Client: A methionine sits in a loop just beyond a helix of my target, bacterial ribose 1,5-bisphosphate phosphokinase PhnN. How can a 71-residue minibinder fit the surface around it?

The target sequence: MADGKLFYVIGPSGAGKDTLMNYARQQINGKLPVVFAHRYITRPMSAGGENHIELSQTEFLKRRELGFFALDWQSHQNFYGIGIEILSWLKMGANVVVNGSREYLPTASQRFPAMRVVLIDVSPEVLRQRLIDRGRETTSEINARIERSQLMAPVMHPNLVLLNNDQPLAETGARFIELLNS

The starting binder: MKVEIYEKGGYLYLELKTDNMKAVMIANLKSKGSEVAYFSADSDDIEEIREFRKEFEKAKKLFEEIKKRYR

Predicted complex (target, then binder):
């Protein structure tokens, strides 16, 4: 009996990580032994982003004290947790997908040395078009975001897999699902 | 700018920090090819980011030299 694999998914703003993860979860729909872990976050769900499980800070800290998180970190004013249920899922042979953080990657790697890191990215050209289509930035702001994206160092990790999200959602999604079921 | 290179628990750490930018590199001293690195920048100043990246590359060279001594 082989344990499942842990997939730690990261990506810069504008790369479409959350959309891709939601697409894959919906397409899998329980047909594969692949489970998407919810994050427990002290941020309100109405703040946008992923469909996480909201906890008050008091309850989060109590659960952490009791040892109920396999991974936990703090970013700005919010706490983030991945529940210990993923340990049972992995032991039962399910692959587990985690919406991860770049800043926590070193700690997560120490706790799960065999985990695979999936870096979702896009080319500068595709990022530009997506920002234009979104229509919330001026041309100058878009240019600055593109240059900033190019200056950021690539993530390094021994089990890193790059997943380029330049193609349409369905095409990249199919590749992502194939990776998650590998 | 604050630069630290230190060993802890069988790992070699490189940390480079400013008020709004951070870069970290970690290597397992017993495993080849085990480097983990990331950058975080809460800055919109491109020249500031370029300068930070240059300093990281300088620090990385020193990190690699120190790592060689732990064979």
């Amino acid at each position: 009996m082989a344990d499942g694999k842990l997939f730690y998914v990261i990506g810069p703003s504008g790369a479409g990580k959350d959309t891709l993860m939601n697409y894959a979860r919906q397409q899998i729909n329980g047909k594969l032994p692949v489970v998407f872990a919810h994050r427990y976050i002290t941020r309100p769900m109405s703040a946008g982003g992923e469909n996480h499980i909201e906890l008050s800070q008091t309850e989060f800290l109590k659960r952490r004290e009791l040892g109920f998180f396999a991974l936990d970190w703090q970013s700005h004013q919010n706490f983030y947790g991945i529940g210990i249920e993923i340990l049972s899922w992995l032991k039962m042979g399910a692959n587990v997908v985690v919406n991860g953080s770049r800043e926590y990657l070193p700690t997560a790697s120490q706790r799960f040395p065999a985990m695979r890191v999936v870096l979702i990215d896009v080319s500068p050209e595709v990022l530009r078009q997506r920002l234009i289509d979104r229509g919330r930035e001026t041309t100058s702001e878009i240019n600055a975001r593109i240059e900033r994206s190019q200056l950021m160092a690539p993530v390094m990790h021994p089990n890193l897999v790059l997943l380029n999200n330049d193609q349409p959602l369905a095409e990249t999604g199919a590749r992502f699902i194939e990776l998650l079921n590998s | 700018m604050k630069v630290e290179i230190y060993e802890k628990g069988g790992y070699l750490y490189l940390e480079l920090k400013t008020d709004n930018m951070k870069a970290v590199m970690i290597a397992n001293l017993k495993s080849k090819g085990s480097e983990v690195a990331y950058f975080s920048a809460d800055s919109d100043d491109i020249e500031e980011i370029r300068e930070f990246r240059k300093e990281f590359e300088k620090a990385k060279k020193l990190f690699e030299e120190i790592k060689k001594r732990y064979r």

Consultant: That residue is the target's Met152, in a site made of the loop and two helical stretches. The starting binder has no reliably predicted placement. Every structure and effect on binding here comes from calculation, with no laboratory measurement behind it.

Client: The first trial changes binder Ser40 to Glu in strand 4 and Arg50 to Gly in helix 1. What happens?

Consultant: It ranks worse, so the start remains the working design. Neither version docks convincingly, leaving no contacts to explain the difference.

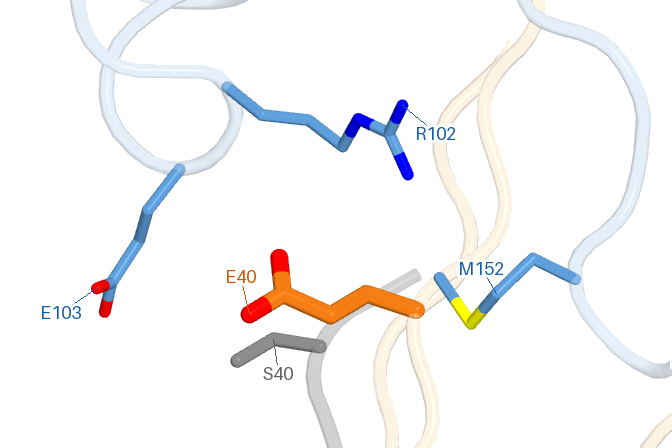
Ser40 to Glu near target Arg102, Glu103 and Met152, with old side chains gray, new ones orange and target residues blue. Throughout, dashed lines are the polar contacts of just the one model drawn; some don't hold up in repeat predictions, and the text doesn't count them.

Client: And binder Arg53 to Tyr, in helix 1?

Consultant: This also ranks worse and is dropped. An aromatic ring replaces a flexible positive charge, but the placement stays too uncertain to suggest a cause.

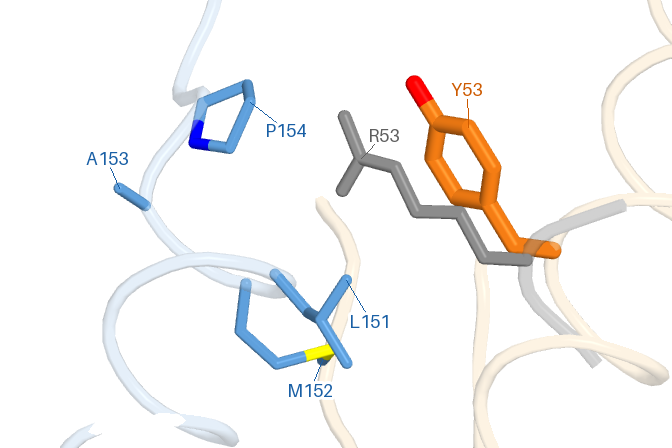
Arg53 to Tyr near target Leu151, Met152, Ala153 and Pro154.

Client: What about Val24 to His in strand 3, with Phe39 to Met in strand 4?

Consultant: The modelled interface improves greatly, and this becomes the working design. The binder now has a well-defined position, with its Met39 against target Met152 and Ala153 and its His24 just grazing target Pro106. Flexible methionine may fit the loop better than a rigid ring, though either substitution could be responsible.

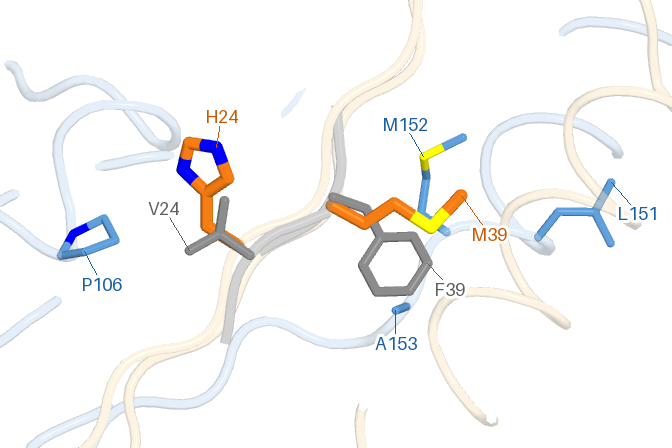
Phe39 to Met and Val24 to His, with target Pro106, Leu151, Met152 and Ala153.

Client: Suppose Ile46 goes to Val and Arg50 to Gln, both in helix 1.

Consultant: That pair ranks far worse and is discarded. In the working design, Ile46 rests against target Glu147, Arg148 and Leu151, while Arg50 forms a salt bridge with Glu147. Valine is shorter and glutamine uncharged, and the variant has no dependable placement. Either loss might account for it.

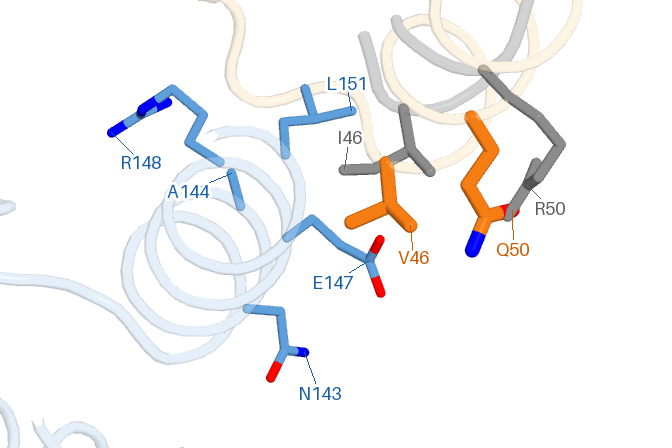
Ile46 to Val and Arg50 to Gln, with target Asn143, Ala144, Glu147, Arg148 and Leu151.

Client: How does Ser43 to Tyr, in a binder loop, fare alongside Arg53 to Val?

Consultant: The variant is predicted to bind much more weakly, so neither stays. Position 43 keeps its backbone hydrogen bond to target Arg148. Arg53, however, hydrogen-bonds to the backbone of target Leu151 and Met152 and lies against Ala153, whereas valine only contacts Leu151. Binder Met39 and Phe56 also lose Ala153, and Ile46 loses Leu151, despite a new bond from binder Tyr38 to the backbone of target Glu103. Losing arginine's reach is a plausible cause, though the tyrosine may contribute.

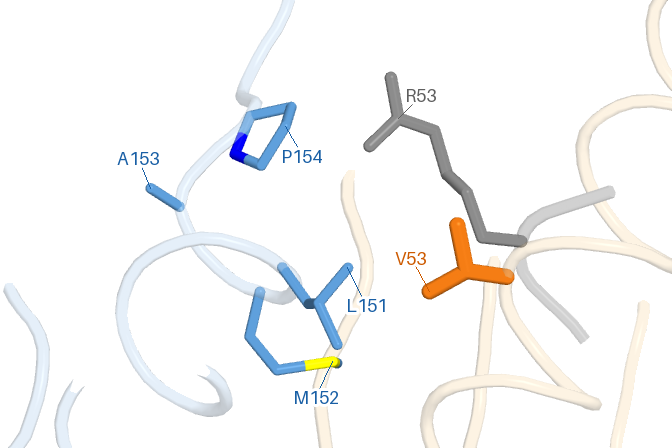
Arg53 to Val beside target Leu151, Met152, Ala153 and Pro154.

Client: Take Tyr11 to Met in strand 2, with Ile26 to Ala in strand 3.

Consultant: The modelled interface deteriorates sharply, and the working design stands. Tyr11 leans on target Gln110, and Ile26 on both Pro106 and Gln110; neither replacement keeps a lasting contact. Other packing shifts in both directions, but uncovering this part of the target helix is the likeliest cost.

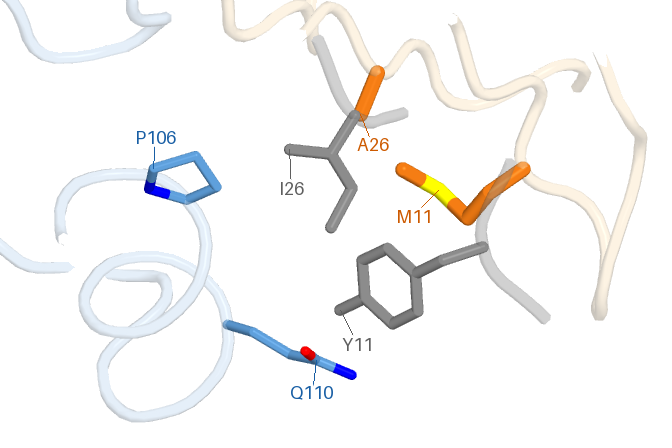
Ile26 to Ala and Tyr11 to Met, with target Pro106 and Gln110.

Client: What does Glu57 to Ile do in helix 1?

Consultant: It ranks far worse and is set aside. Glu57 only brushes target Ala153, and isoleucine makes no persistent contact. But binder Arg53 shifts toward packing on Leu151, losing Ala153 and its bond to the Met152 backbone. Glu57, one helical turn away, may help position that arginine through its opposite charge.

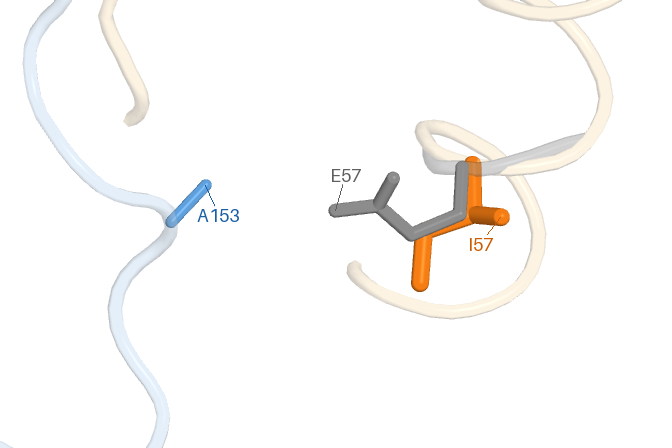
Glu57 to Ile near target Ala153.

Client: And Ile46 to Ala by itself?

Consultant: Predicted binding is much weaker, so isoleucine stays. A methyl group cannot cover target Leu151 and the hydrocarbon stems of Glu147 and Arg148, and the binder loses its defined position. This suggests the spot needs nonpolar bulk, consistent with the earlier valine variant.

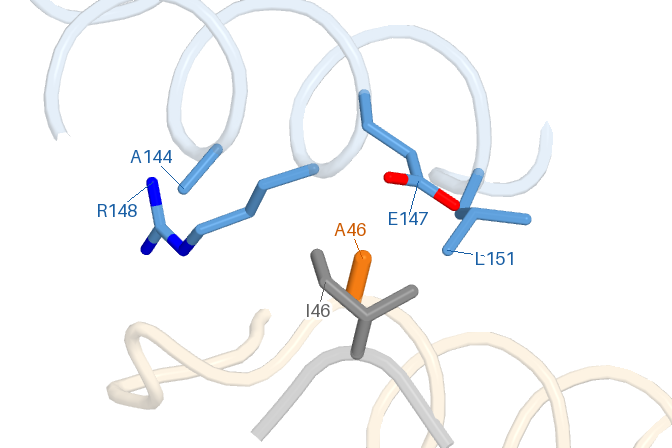
Ile46 to Ala, overlaid on the working design's pose, with target Ala144, Glu147, Arg148 and Leu151.

Client: What if Ala41, in strand 4, and Ser43 both go to Gln?

Consultant: The design ranks far worse and is not kept. Both original residues make backbone hydrogen bonds to target Arg148, and Ala41 also nestles against Met152. With the glutamines, no convincing complex emerges. Longer side chains may prevent that close approach, though their separate effects are unknown.

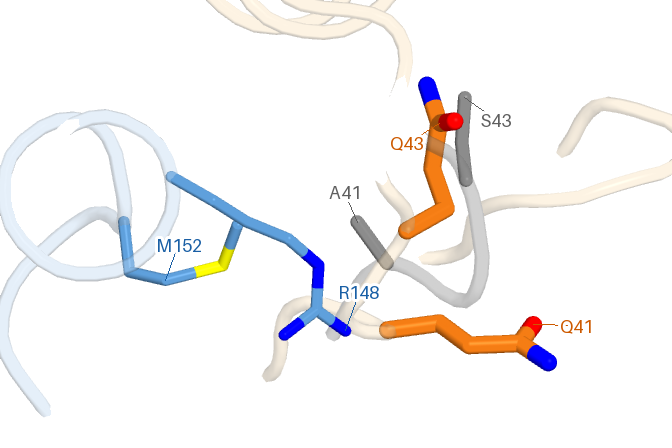
Ala41 to Gln and Ser43 to Gln, overlaid on the working design's pose, with target Arg148 and Met152.

Client: How about Tyr38 to Asp, in strand 4?

Consultant: There the modelled interface deteriorates severely, and tyrosine is retained. Its ring spreads over target Arg102, Glu103 and Pro106, while the aspartate variant has no trustworthy placement. Aspartate offers little packing surface and would bring a negative charge near Glu103, both plausible penalties.

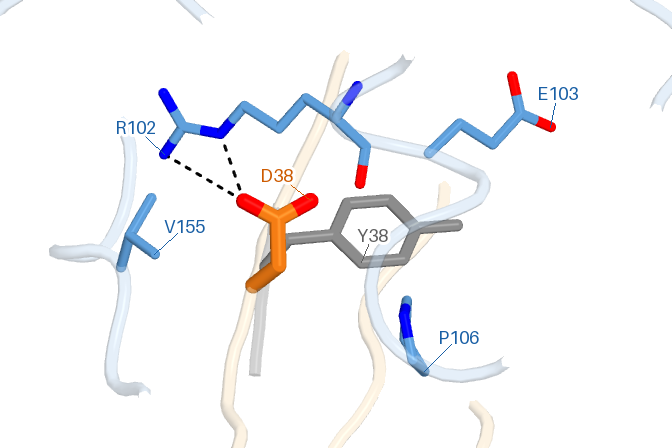
Tyr38 to Asp, with target Arg102, Glu103, Pro106 and Val155.

Client: What comes of Glu35 to Asp, in a loop, with Val36 to Ala in strand 4?

Consultant: Together they rank far worse and are left behind. Glu35 skims target Met156, His157 and Pro158, and Asp35 gains a backbone-to-backbone hydrogen bond with His157. Yet Val36 fits against target Leu105, Pro106 and His157, of which alanine reaches only His157. The lost nonpolar packing may outweigh the new bond.

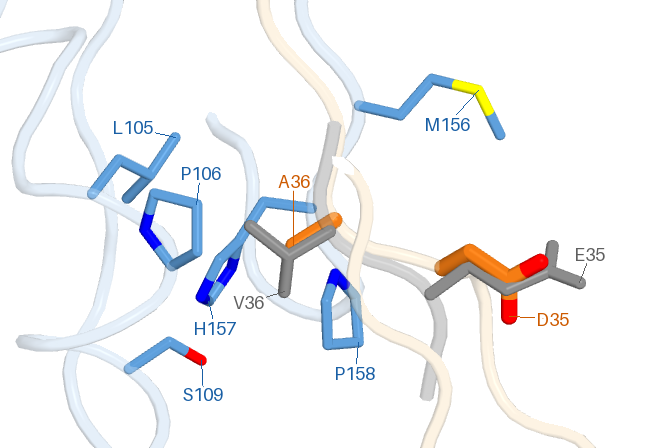
Val36 to Ala and Glu35 to Asp, with target Leu105, Pro106, Ser109, Met156, His157 and Pro158.

Client: And Ser40 to Lys?

Consultant: It is predicted to bind far more weakly, so serine remains. Ser40 hydrogen-bonds to target Glu103. Lysine could in principle pair with that acid, yet the binder no longer settles into place. Size may matter more than charge here, which would also fit the earlier glutamate, although that came with another substitution.

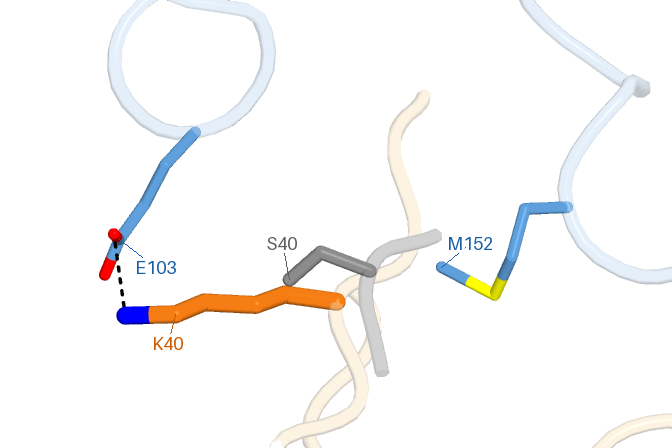
Ser40 to Lys near target Glu103 and Met152.

Client: What is the outcome for Ile26 to Gln?

Consultant: This one is predicted to bind more tightly and becomes the working design. Like isoleucine, glutamine lies against target Pro106, but its amide adds hydrogen bonds to the Pro106 backbone and to Gln110. Binder His24 now packs against Pro106 too, and Arg53 against Pro154, while Met39 loses Met152 and Ala153, and Ile49 loses Met152. Combining reach with hydrogen bonding probably explains the gain.

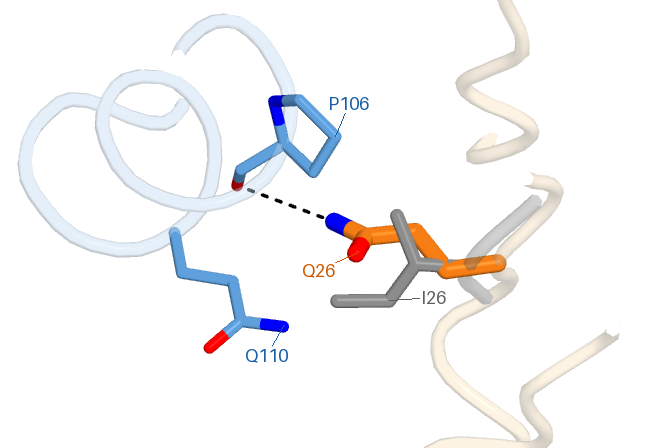
Ile26 to Gln beside target Pro106 and Gln110.

Client: From there, what about Tyr11 to Asn with Tyr38 to His?

Consultant: The ranking falls a long way, and both tyrosines stay. His38 keeps the same target partners, Arg102, Glu103 and Pro106, but Asn11 leaves Gln110. Binder Gln26 also loses its hold on Pro106, and Met25 on Met156, despite gains at Glu35 and Met39. Both variants lacking Tyr11 fare badly, hinting that its ring matters, but neither isolates it.

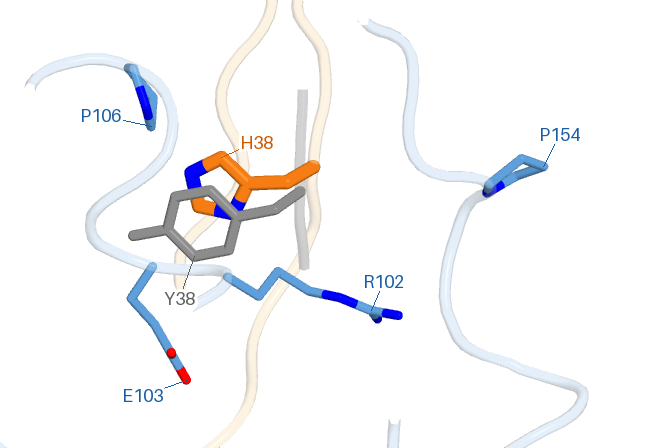
Tyr38 to His, with target Arg102, Glu103, Pro106 and Pro154.

Client: And Ala37 to Gly in strand 4, with Ala59 to Gln in helix 1?

Consultant: The modelled interface improves, and both enter the working design. Gly37 gives up alanine's packing on target Met156 but keeps the backbone-to-backbone hydrogen bond. Position 59 has no regular target contact either way. Binder Met39 regains Met152 and Ala153, and Arg53 bonds to the Met152 backbone while leaving Pro154. Removing the methyl may let the strand settle differently, but the credit cannot be divided.

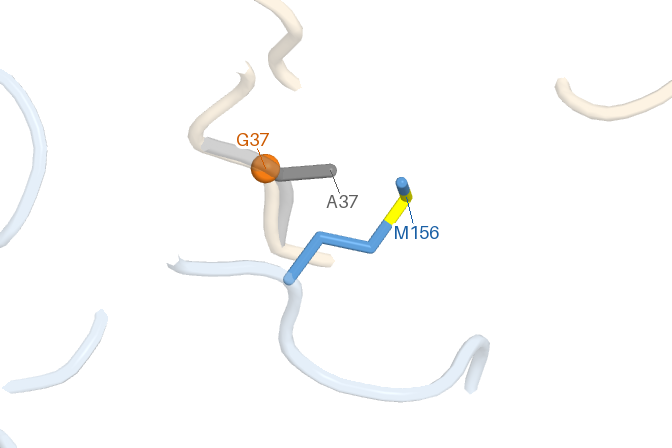
Ala37 to Gly beside target Met156.

Client: What happens with Gln26 to Asp and, in helix 1, Phe56 to Leu?

Consultant: Predicted binding becomes much weaker, and the pair is dropped. Asp26 loses the hydrogen bonds to target Pro106 and Gln110 and scarcely reaches the proline. It is shorter than glutamine and lacks an amide donor. Leu56 only grazes target Ala153, where phenylalanine packs, and binder Tyr11 loses Gln110. Either shortening could be costly.

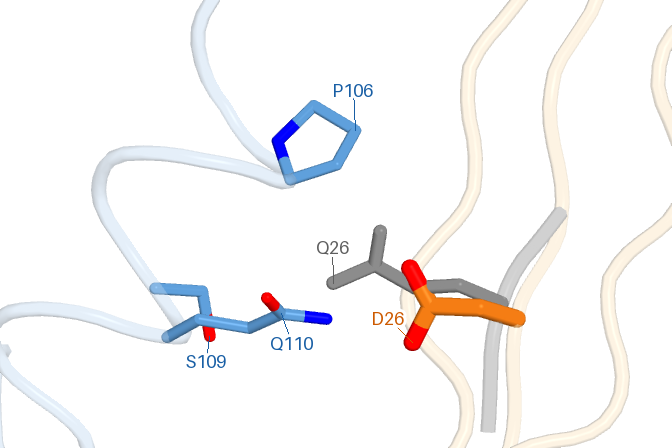
Gln26 to Asp, with target Pro106, Ser109 and Gln110.

Client: And Gly9 to Asp, in a binder loop?

Consultant: The ranking is essentially unchanged, and glycine stays. Neither residue keeps contact with the target, which probably explains the indifference.

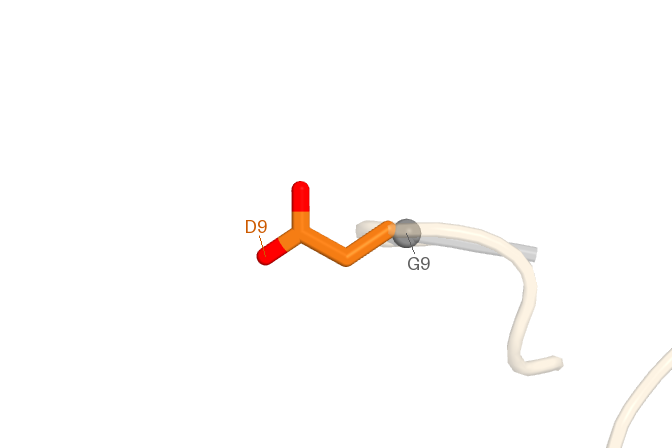
Gly9 to Asp, with no target residue close enough to be drawn.

Client: Which design is best overall?

Consultant: The one carrying Val24 to His, Ile26 to Gln, Ala37 to Gly, Phe39 to Met and Ala59 to Gln. It ranks far better than the start, and its interface is confidently predicted.

Its sequence: MKVEIYEKGGYLYLELKTDNMKAHMQANLKSKGSEVGYMSADSDDIEEIREFRKEFEKQKKLFEEIKKRYR

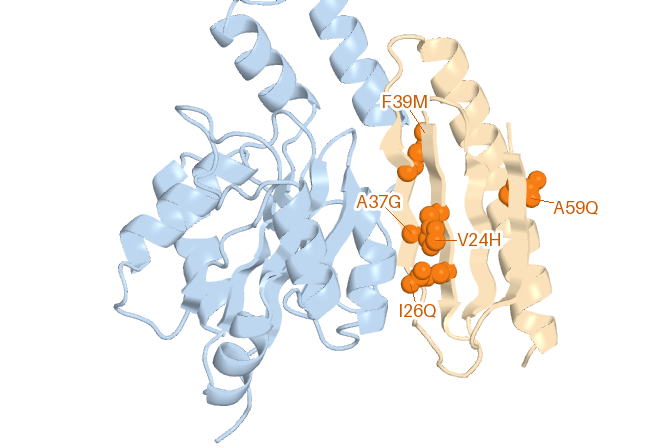
The final complex, with the target pale blue, the binder pale orange and side chains that differ from the start as orange spheres.

Client: So what does this target want from a binder?

Consultant: The predictions favor a strand that follows the site closely, with backbone hydrogen bonds from binder positions 37 to target Met156, and 41 and 43 to Arg148. Small side chains suit 37, 40 and 41, with Ser40 bonding to target Glu103. Between and beside them, binder Val36, Tyr38 and Met39 supply nonpolar or aromatic packing.

At target Pro106 and Gln110, they favor a long, neutral hydrogen bonder at binder position 26, flanked by His24 and Tyr11. On the binder helix, they favor bulky Ile46 against target Leu151, Arg50 paired with Glu147, Arg53 reaching the loop backbone with Glu57 nearby, and Phe56 over Ala153.

Several of these preferences rest on paired substitutions. The clearest things to avoid are shrinking Ile46, putting aspartate at 38 or lysine at 40, and replacing Glu57 with isoleucine.